Designing a minibinder against a PilZ domain-containing protein

Let's begin with a glutamate. It sits in a loop of our target, a PilZ domain-containing protein from Rhizobiaceae, and it stands out as a negative charge in a site rich in lysine. Our starting design, a helical minibinder of 92 residues, gathers polar and greasy side chains around it. The structures and binding outcomes we discuss all come from a predictive model, and none is measured.

Target sequence, possibly one domain of the protein: MHERRYQRSKSFLGAKIVFNGDHSAFDCIVKEISAGGALIKIENALSVPESFGLALSDGRRFECEVRWRRINSIGVEFLTAA

Starting design: SIIKKRILKIVNKKFKLYVKILEKASKKAKKTVNLFEKQYEKSKSLRDKTEILEDLVDLHIVVFKKKGDEKMVEEGKKQYDILDIFFDILNQ

Predicted starting complex, target first:
């Protein structure tokens, strides 16, 4: 399924998936981003935990939960700030 | 149609090229590239092949951004403009 429900801007932002108290990280890119979530591209999505921090190269940080994953992509939902 | 046959030739050529580039650039990406090759071989439609090529270009951006090779990153980014045109034609 590649039909888009919303117009999303292509960002290609460098990012890191961080977990284990920020002691572990995977390099990735954010291909598409919205207020509620992101499409992340990564070399191997299978090693990524179900919850993680997403640190963008522009300084933004999001707390994420995986909603779906494929071979090299992860769809995430951003957690609402407490 | 003649336009779709020409697009298929381009997509096949680009797919083979990016497979070779990625296999040379990243041993860690080899397994993911092999999975994309299997998906590509099994795919029956030009739309599916184009989608798999886009996935391979996505992998290219990840690999070369990690390596700090911004020239190769920009080469990959140029492919999205071309792929967007192909998807527009295929969505008609």
């Amino acid at each position: 399924m590649h039909e888009r429900r919303y117009q999303r801007s292509k960002s290609f932002l460098g990012a890191k998936i961080v977990f284990n108290g920020d002691h572990s990280a995977f390099d990735c890119i954010v291909k598409e981003i919205s207020a509620g979530g992101a499409l992340i591209k990564i070399e191997n999505a299978l090693s990524v935990p179900e919850s993680f921090g997403l640190a963008l190269s522009d300084g933004r940080r999001f707390e994420c939960e995986v909603r779906w994953r494929r071979i090299n992509s992860i769809g995430v939902e951003f957690l609402t700030a407490a | 149609s003649i336009i779709k046959k020409r697009i298929l030739k381009i997509v096949n050529k680009k797919f083979k090229l990016y497979v070779k580039i990625l296999e040379k650039a990243s041993k860690k990406a080899k397994k993911t590239v092999n999975l994309f090759e299997k998906q590509y071989e099994k795919s029956k439609s030009l739309r599916d092949k184009t989608e798999i090529l886009e996935d391979l270009v996505d992998l290219h951006i990840v690999v070369f951004k990690k390596k700090g090779d911004e020239k190769m990153v920009e080469e990959g980014k140029k492919q999205y403009d071309i792929l967007d045109i192909f998807f527009d034609i295929l969505n008609q």

That glutamate is target E43. The binder's helix 3 makes most of the interface, offering acids to target K31 and K41, hydrophobic residues to I29 and a lysine to E43. Helix 2 lies against target I71 and N72, while helix 4 reaches target K10 and F12. Each design is made from the best one so far, which we call the baseline.

Design 1. With E51Q and D58E, both in helix 3, computed binding goes down. Binder E51 has no stable partner in the baseline, but D58 forms salt bridges with target K31 and K41. Glutamate keeps that charge and adds a carbon, so reach may matter here. The model cannot place this variant reliably, however, and either mutation could be responsible. We keep the starting design.

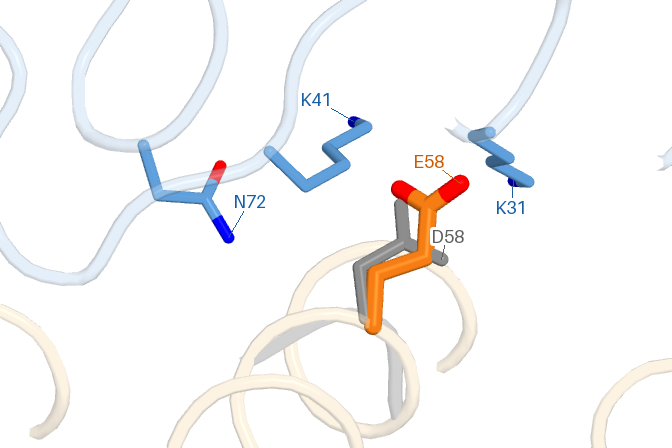
D58E overlaid on the baseline pose near target K31, K41 and N72, with the old side chain gray, the new one orange and target residues blue. Throughout, dashed lines are the polar contacts of just the one model drawn; the text goes by what most predictions agree on, which may be fewer bonds.

Design 2. Put tyrosine at the same positions, E51Y and D58Y, and we have a far poorer predicted binder. No trustworthy pose emerges. A plausible reading is that a bulky, neutral ring cannot stand in for a compact acid beside the target's lysines, although position 51 may share the blame.

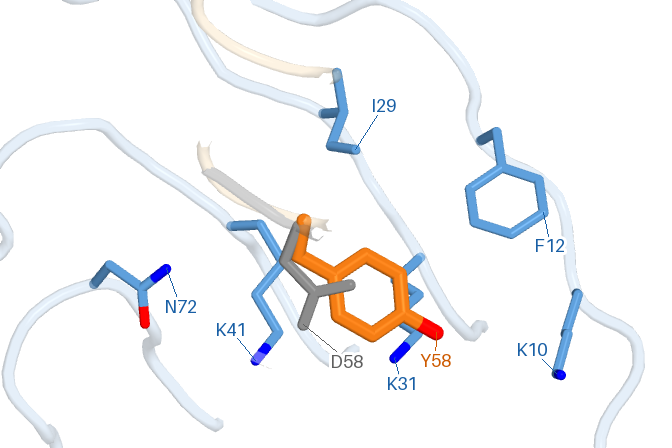
D58Y laid onto the baseline pose, among target F12, I29, K31 and K41.

Design 3. A29I in helix 2, together with E54M in helix 3, is expected to reduce affinity. Binder A29 only grazes target E43, and binder E54 pairs with target K31. The new contacts are uncertain, but methionine cannot form a salt bridge, and isoleucine brings greasy bulk toward a charged group. Either could be costly.

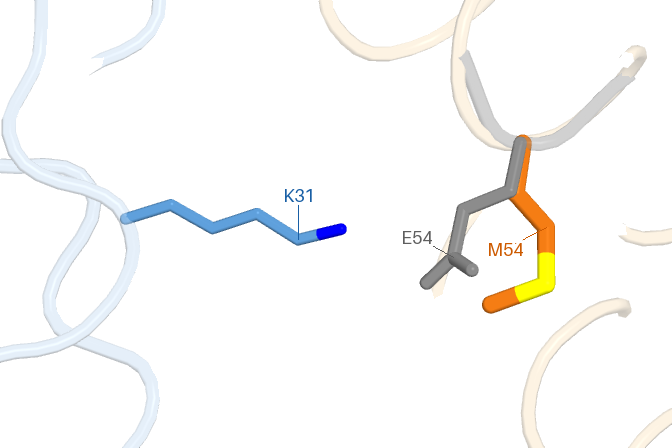
E54M superimposed on the baseline pose beside target K31.

Design 4. The helix 3 mutations V62M and K66Y are predicted to weaken binding greatly. Binder V62 nestles among target I29, K41 and I42, while K66 rests on target D27 and forms a salt bridge with E43. Without a dependable model of the new complex, we can only infer that methionine fits the valine's space poorly, that the positive charge is missed, or both.

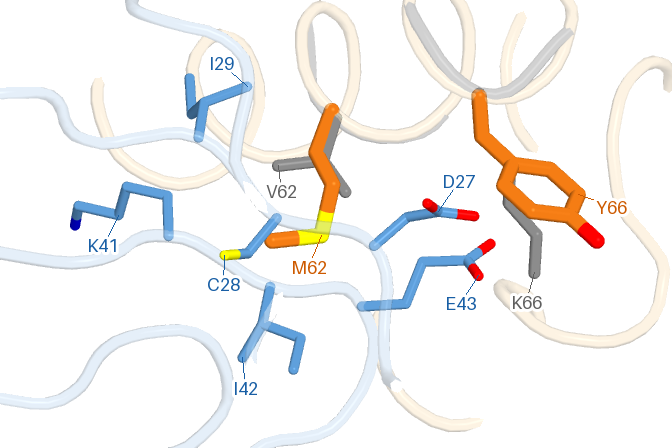
V62M and K66Y placed on the baseline pose, with target D27, I29, K41, I42 and E43.

Design 5. With F36Y alone, the design is predicted to bind worse. This helix 2 phenylalanine lies against target I71 and N72, and tyrosine adds only a hydroxyl. Perhaps that group lacks room or a hydrogen-bonding partner, but the variant's placement is too uncertain to tell us.

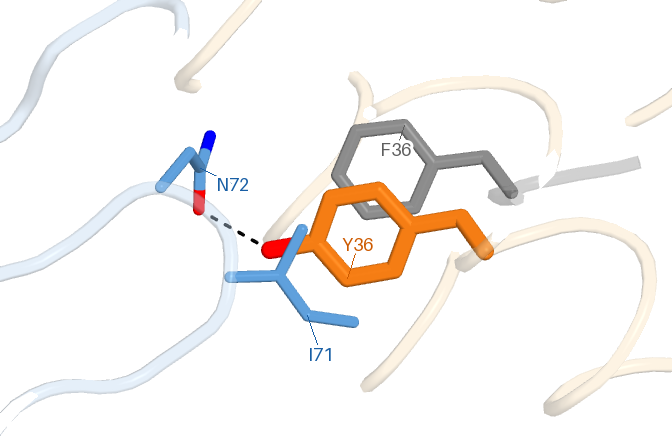
F36Y next to target I71 and N72.

Design 6. Now take E51Y by itself: computed binding goes down. Binder E51 has no lasting contact with the target, and the variant has no reliable pose, so the contacts do not explain the loss. The acid may help through longer-range attraction to a basic surface. Notice that design 2 falls further, which suggests that D58Y does harm of its own.

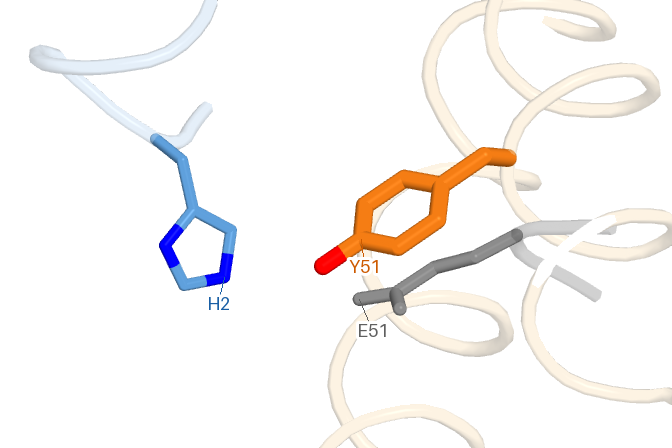
E51Y shown with target H2.

Design 7. Next come D58Q and L59K, neighbors in helix 3, and they are expected to reduce affinity sharply. In the baseline, D58 pairs with target K31 and K41, and L59 leans on target E43. You might expect a lysine to suit that glutamate, yet the model finds no convincing arrangement. Removing an acid and adding a base so near the target's lysines may turn attraction into repulsion.

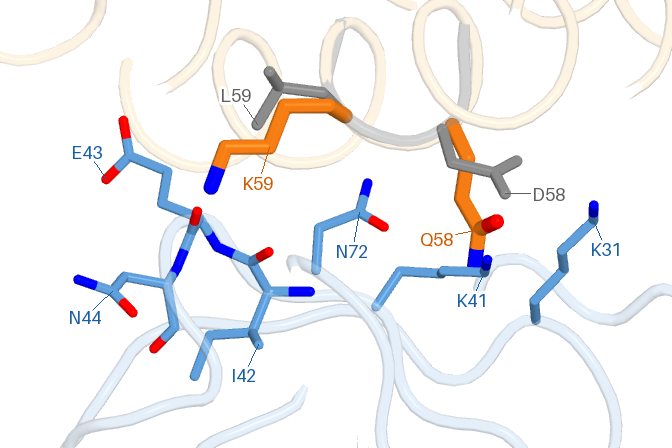
D58Q and L59K overlaid on the baseline pose, near target K31, K41, E43 and N72.

Design 8. Combine S43A in a binder loop with K65Y in helix 3, and we have a far better predicted binder. Binder position 43 makes no steady contact before or after. At 65, lysine touches target I29, whereas tyrosine covers both I29 and G14. Glycine has no side chain, so it may leave a flat patch that suits a ring. That makes K65Y the likelier contributor, though it is not tested alone. Elsewhere, binder D84 gains contact with target R8, and D55 loses its salt bridge to target K41. Both mutations enter the baseline.

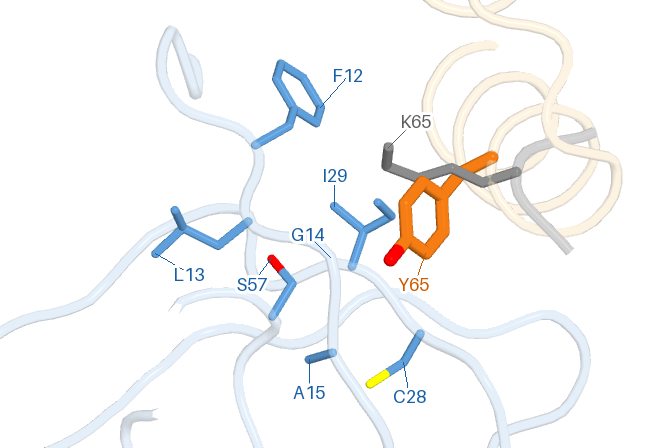
K65Y with target F12, G14, A15 and I29 nearby.

Design 9. T32S in helix 2 leaves computed binding about the same. Serine keeps the hydrogen bond to the backbone of target E43 but, lacking threonine's methyl, no longer touches I71. Meanwhile binder D55 regains target K41, L59 meets target N72, and D84 lets go of target R8. The methyl appears dispensable, but the baseline stays as it is.

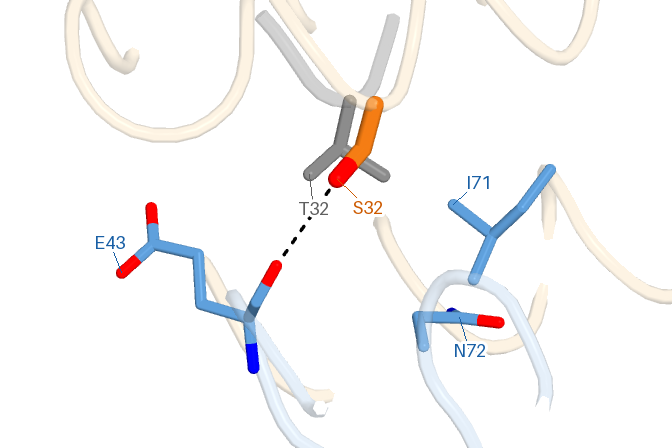
T32S beside target E43, I71 and N72.

Design 10. S26Y in a loop and R47Y in helix 3 are together predicted to weaken binding. Binder Y26 keeps serine's hydrogen bond to target E43 and adds packing, while position 47 loses a glancing contact with target Y6. Binder V63 also comes away from target E43, and D84 from target R8. The new ring may gain its contact at a neighbor's expense, but we cannot separate the mutations, and we keep neither.

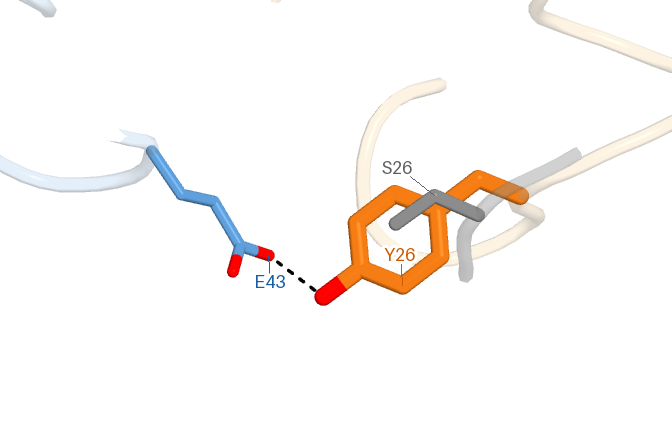
S26Y alongside target E43.

Design 11. With V62W, computed binding goes down steeply. Valine fits against target I29, K41 and I42, and with tryptophan in its place the model cannot settle on a complex. Recall that design 4 also enlarges this residue. Here the mutation stands alone, giving us firmer grounds to infer that the space suits a small side chain.

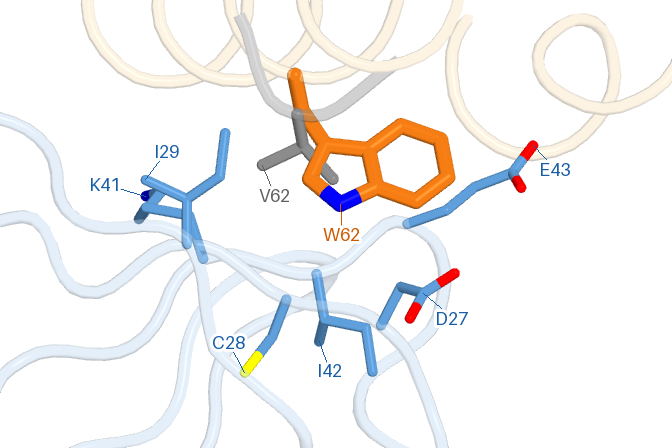
V62W amid target I29, K41, I42 and E43.

Design 12. Serines in helix 2, A29S and T32S, are expected to enhance affinity. Where alanine only brushes target E43, binder S29 makes a hydrogen bond to it. Position 32 trades its contacts with target E43 and I71 for a hydrogen bond to N72, and binder D55 loses its backbone hydrogen bond to that asparagine. Since T32S alone changes little, the gain probably comes from the new hydroxyl at 29, by itself or in concert with S32. We carry both forward.

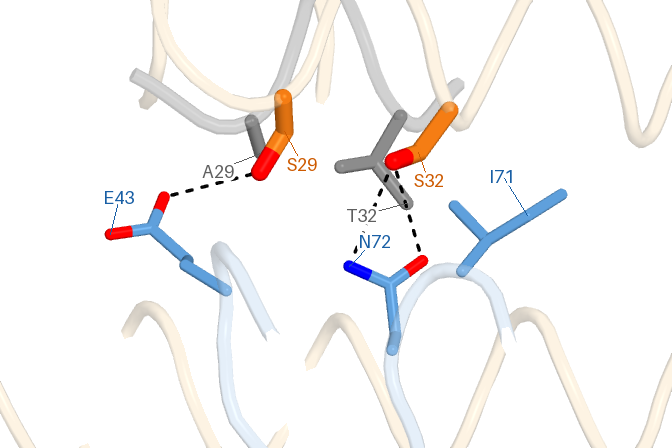
A29S and T32S with target E43, I71 and N72.

Design 13. Trim helix 3 with E54A and L59V, and the design is predicted to bind far worse. In the current baseline, E54 forms salt bridges with target R8 and K31, and alanine reaches neither. Valine at 59 keeps target N72 but loses E43. Binder S32 also loses its hydrogen bond to target N72, although Y80 gains one to target K31. Lost charge pairing and thinner packing could both contribute, and the baseline stands.

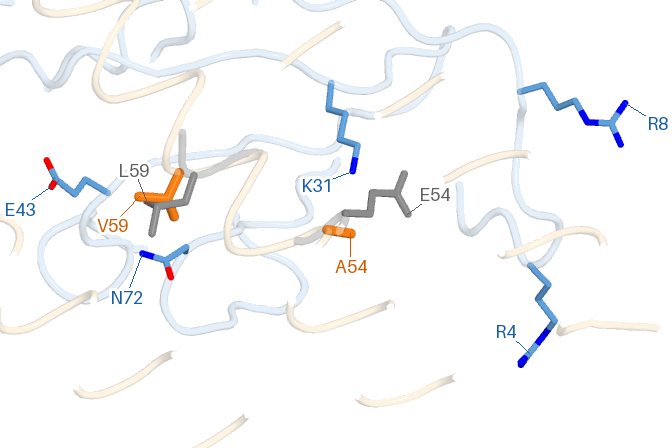
E54A and L59V shown with target R8, K31, E43 and N72.

Design 14. Y80S, in helix 4, is predicted to strengthen binding greatly. The tyrosine lies against target F12 and K31. Serine still touches F12, and it now hydrogen-bonds to target K10, including through the backbone. Binder D55 also recovers its salt bridge with target K41. Removing the ring may let helix 4 settle more closely against the target's loop. This becomes our baseline.

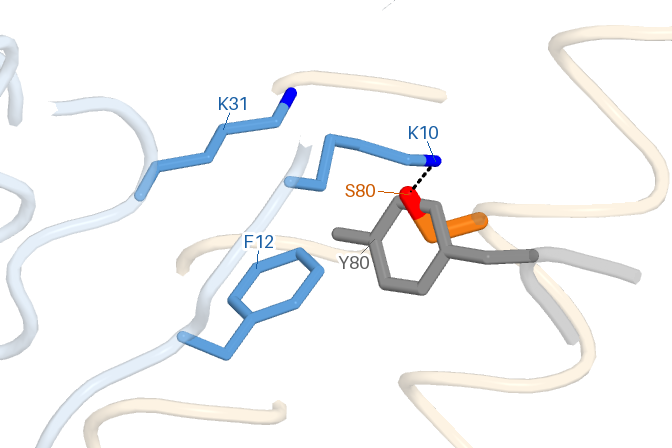
Y80S near target K10, F12 and K31.

Design 15. Lengthening a helix 4 acid with D84E makes little difference to predicted affinity. Aspartate pairs with target R8 and K10, while glutamate pairs with K10 only. Keeping a negative charge near this loop seems to be enough, and we stay with aspartate.

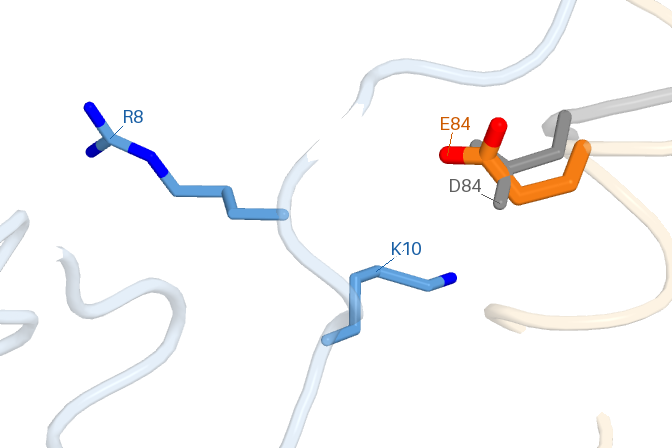
D84E beside target R8 and K10.

Design 16. After Q39A in helix 2, computed binding is essentially unchanged. Glutamine just skims target I71, and alanine has no steady contact at all. This position appears to contribute little, and the mutation is not carried forward.

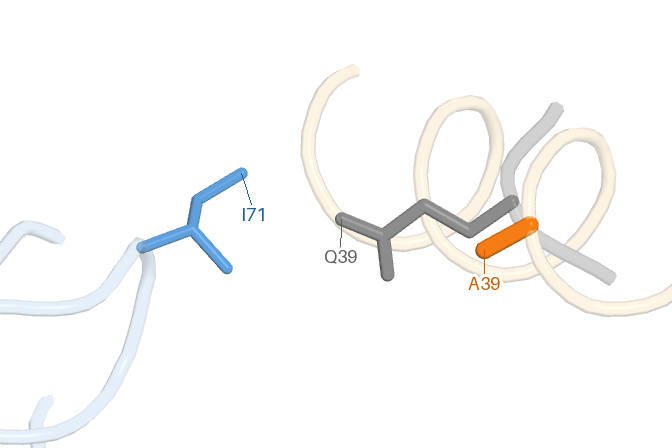
Q39A shown with target I71.

Design 17. I61Y in helix 3 and D84Y in helix 4 give a much poorer predicted binder. Position 61 touches target F12 and I29 both before and after. Y84 rests against target R8, but the salt bridges to R8 and K10 are gone. Binder S80 also loses its hydrogen bonds to target K10, and K77 leaves target F12. Helix 4 seems to loosen, whether from the missing charge, the extra bulk at 61, or both. Neither mutation is kept.

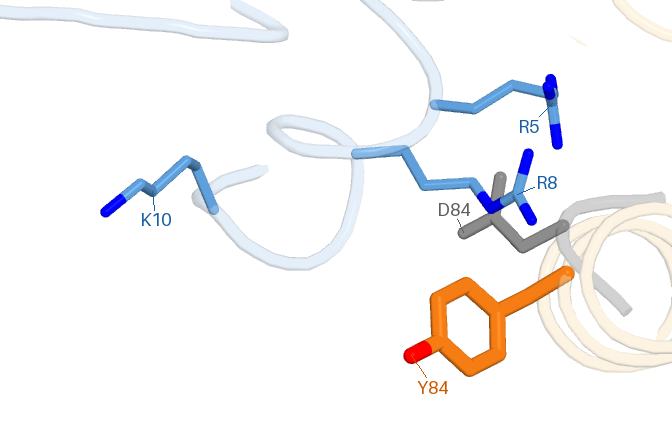
D84Y with target R5, R8 and K10.

The best overall is therefore design 14, which carries A29S, T32S, S43A, K65Y and Y80S. It is predicted to bind far better than the start, and its interface is modelled with confidence.

Final design: SIIKKRILKIVNKKFKLYVKILEKASKKSKKSVNLFEKQYEKAKSLRDKTEILEDLVDLHIVVFYKKGDEKMVEEGKKQSDILDIFFDILNQ

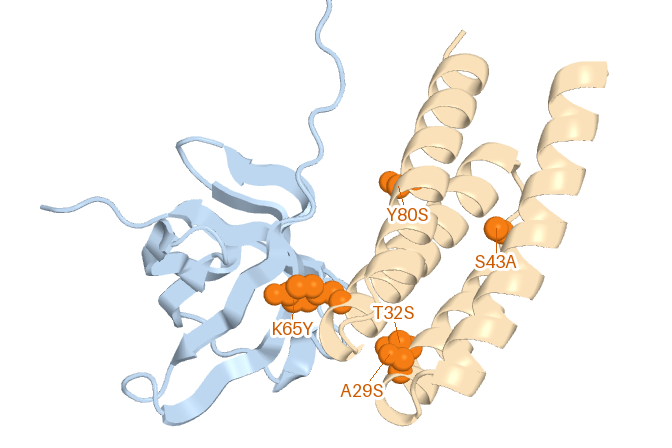
The whole final complex, with the target pale blue, the binder pale orange and side chains that differ from the start as orange spheres.

So what does this target want? The predictions favor acids facing its basic residues: binder E54, D55 and D58 toward target R8, K31 and K41, and binder D81 and D84 toward the loop bearing R8 and K10. Either acid serves at 84. Around target I29 they favor hydrophobic packing, with binder I61, a compact V62, and a tyrosine at 65 that extends over target G14. Binder L35 and F36 cover target I71.

Along the target's loops, the predictions favor small hydrogen-bonding side chains, with binder S32 at target N72 and S80 at target K10. And the glutamate we began with, target E43, is best met by hydrogen bonds from binder S26 and S29, packing from L59 and V63, and the charge of K66.

On their own, tryptophan at binder position 62 and tyrosine at 36, 51 or 80 are disfavored. Every design that removes the charge at 54, 58, 66 or 84 also loses computed binding, though always alongside another mutation. The predictions thus favor keeping those charges and adding a ring only where the target appears to leave room for it.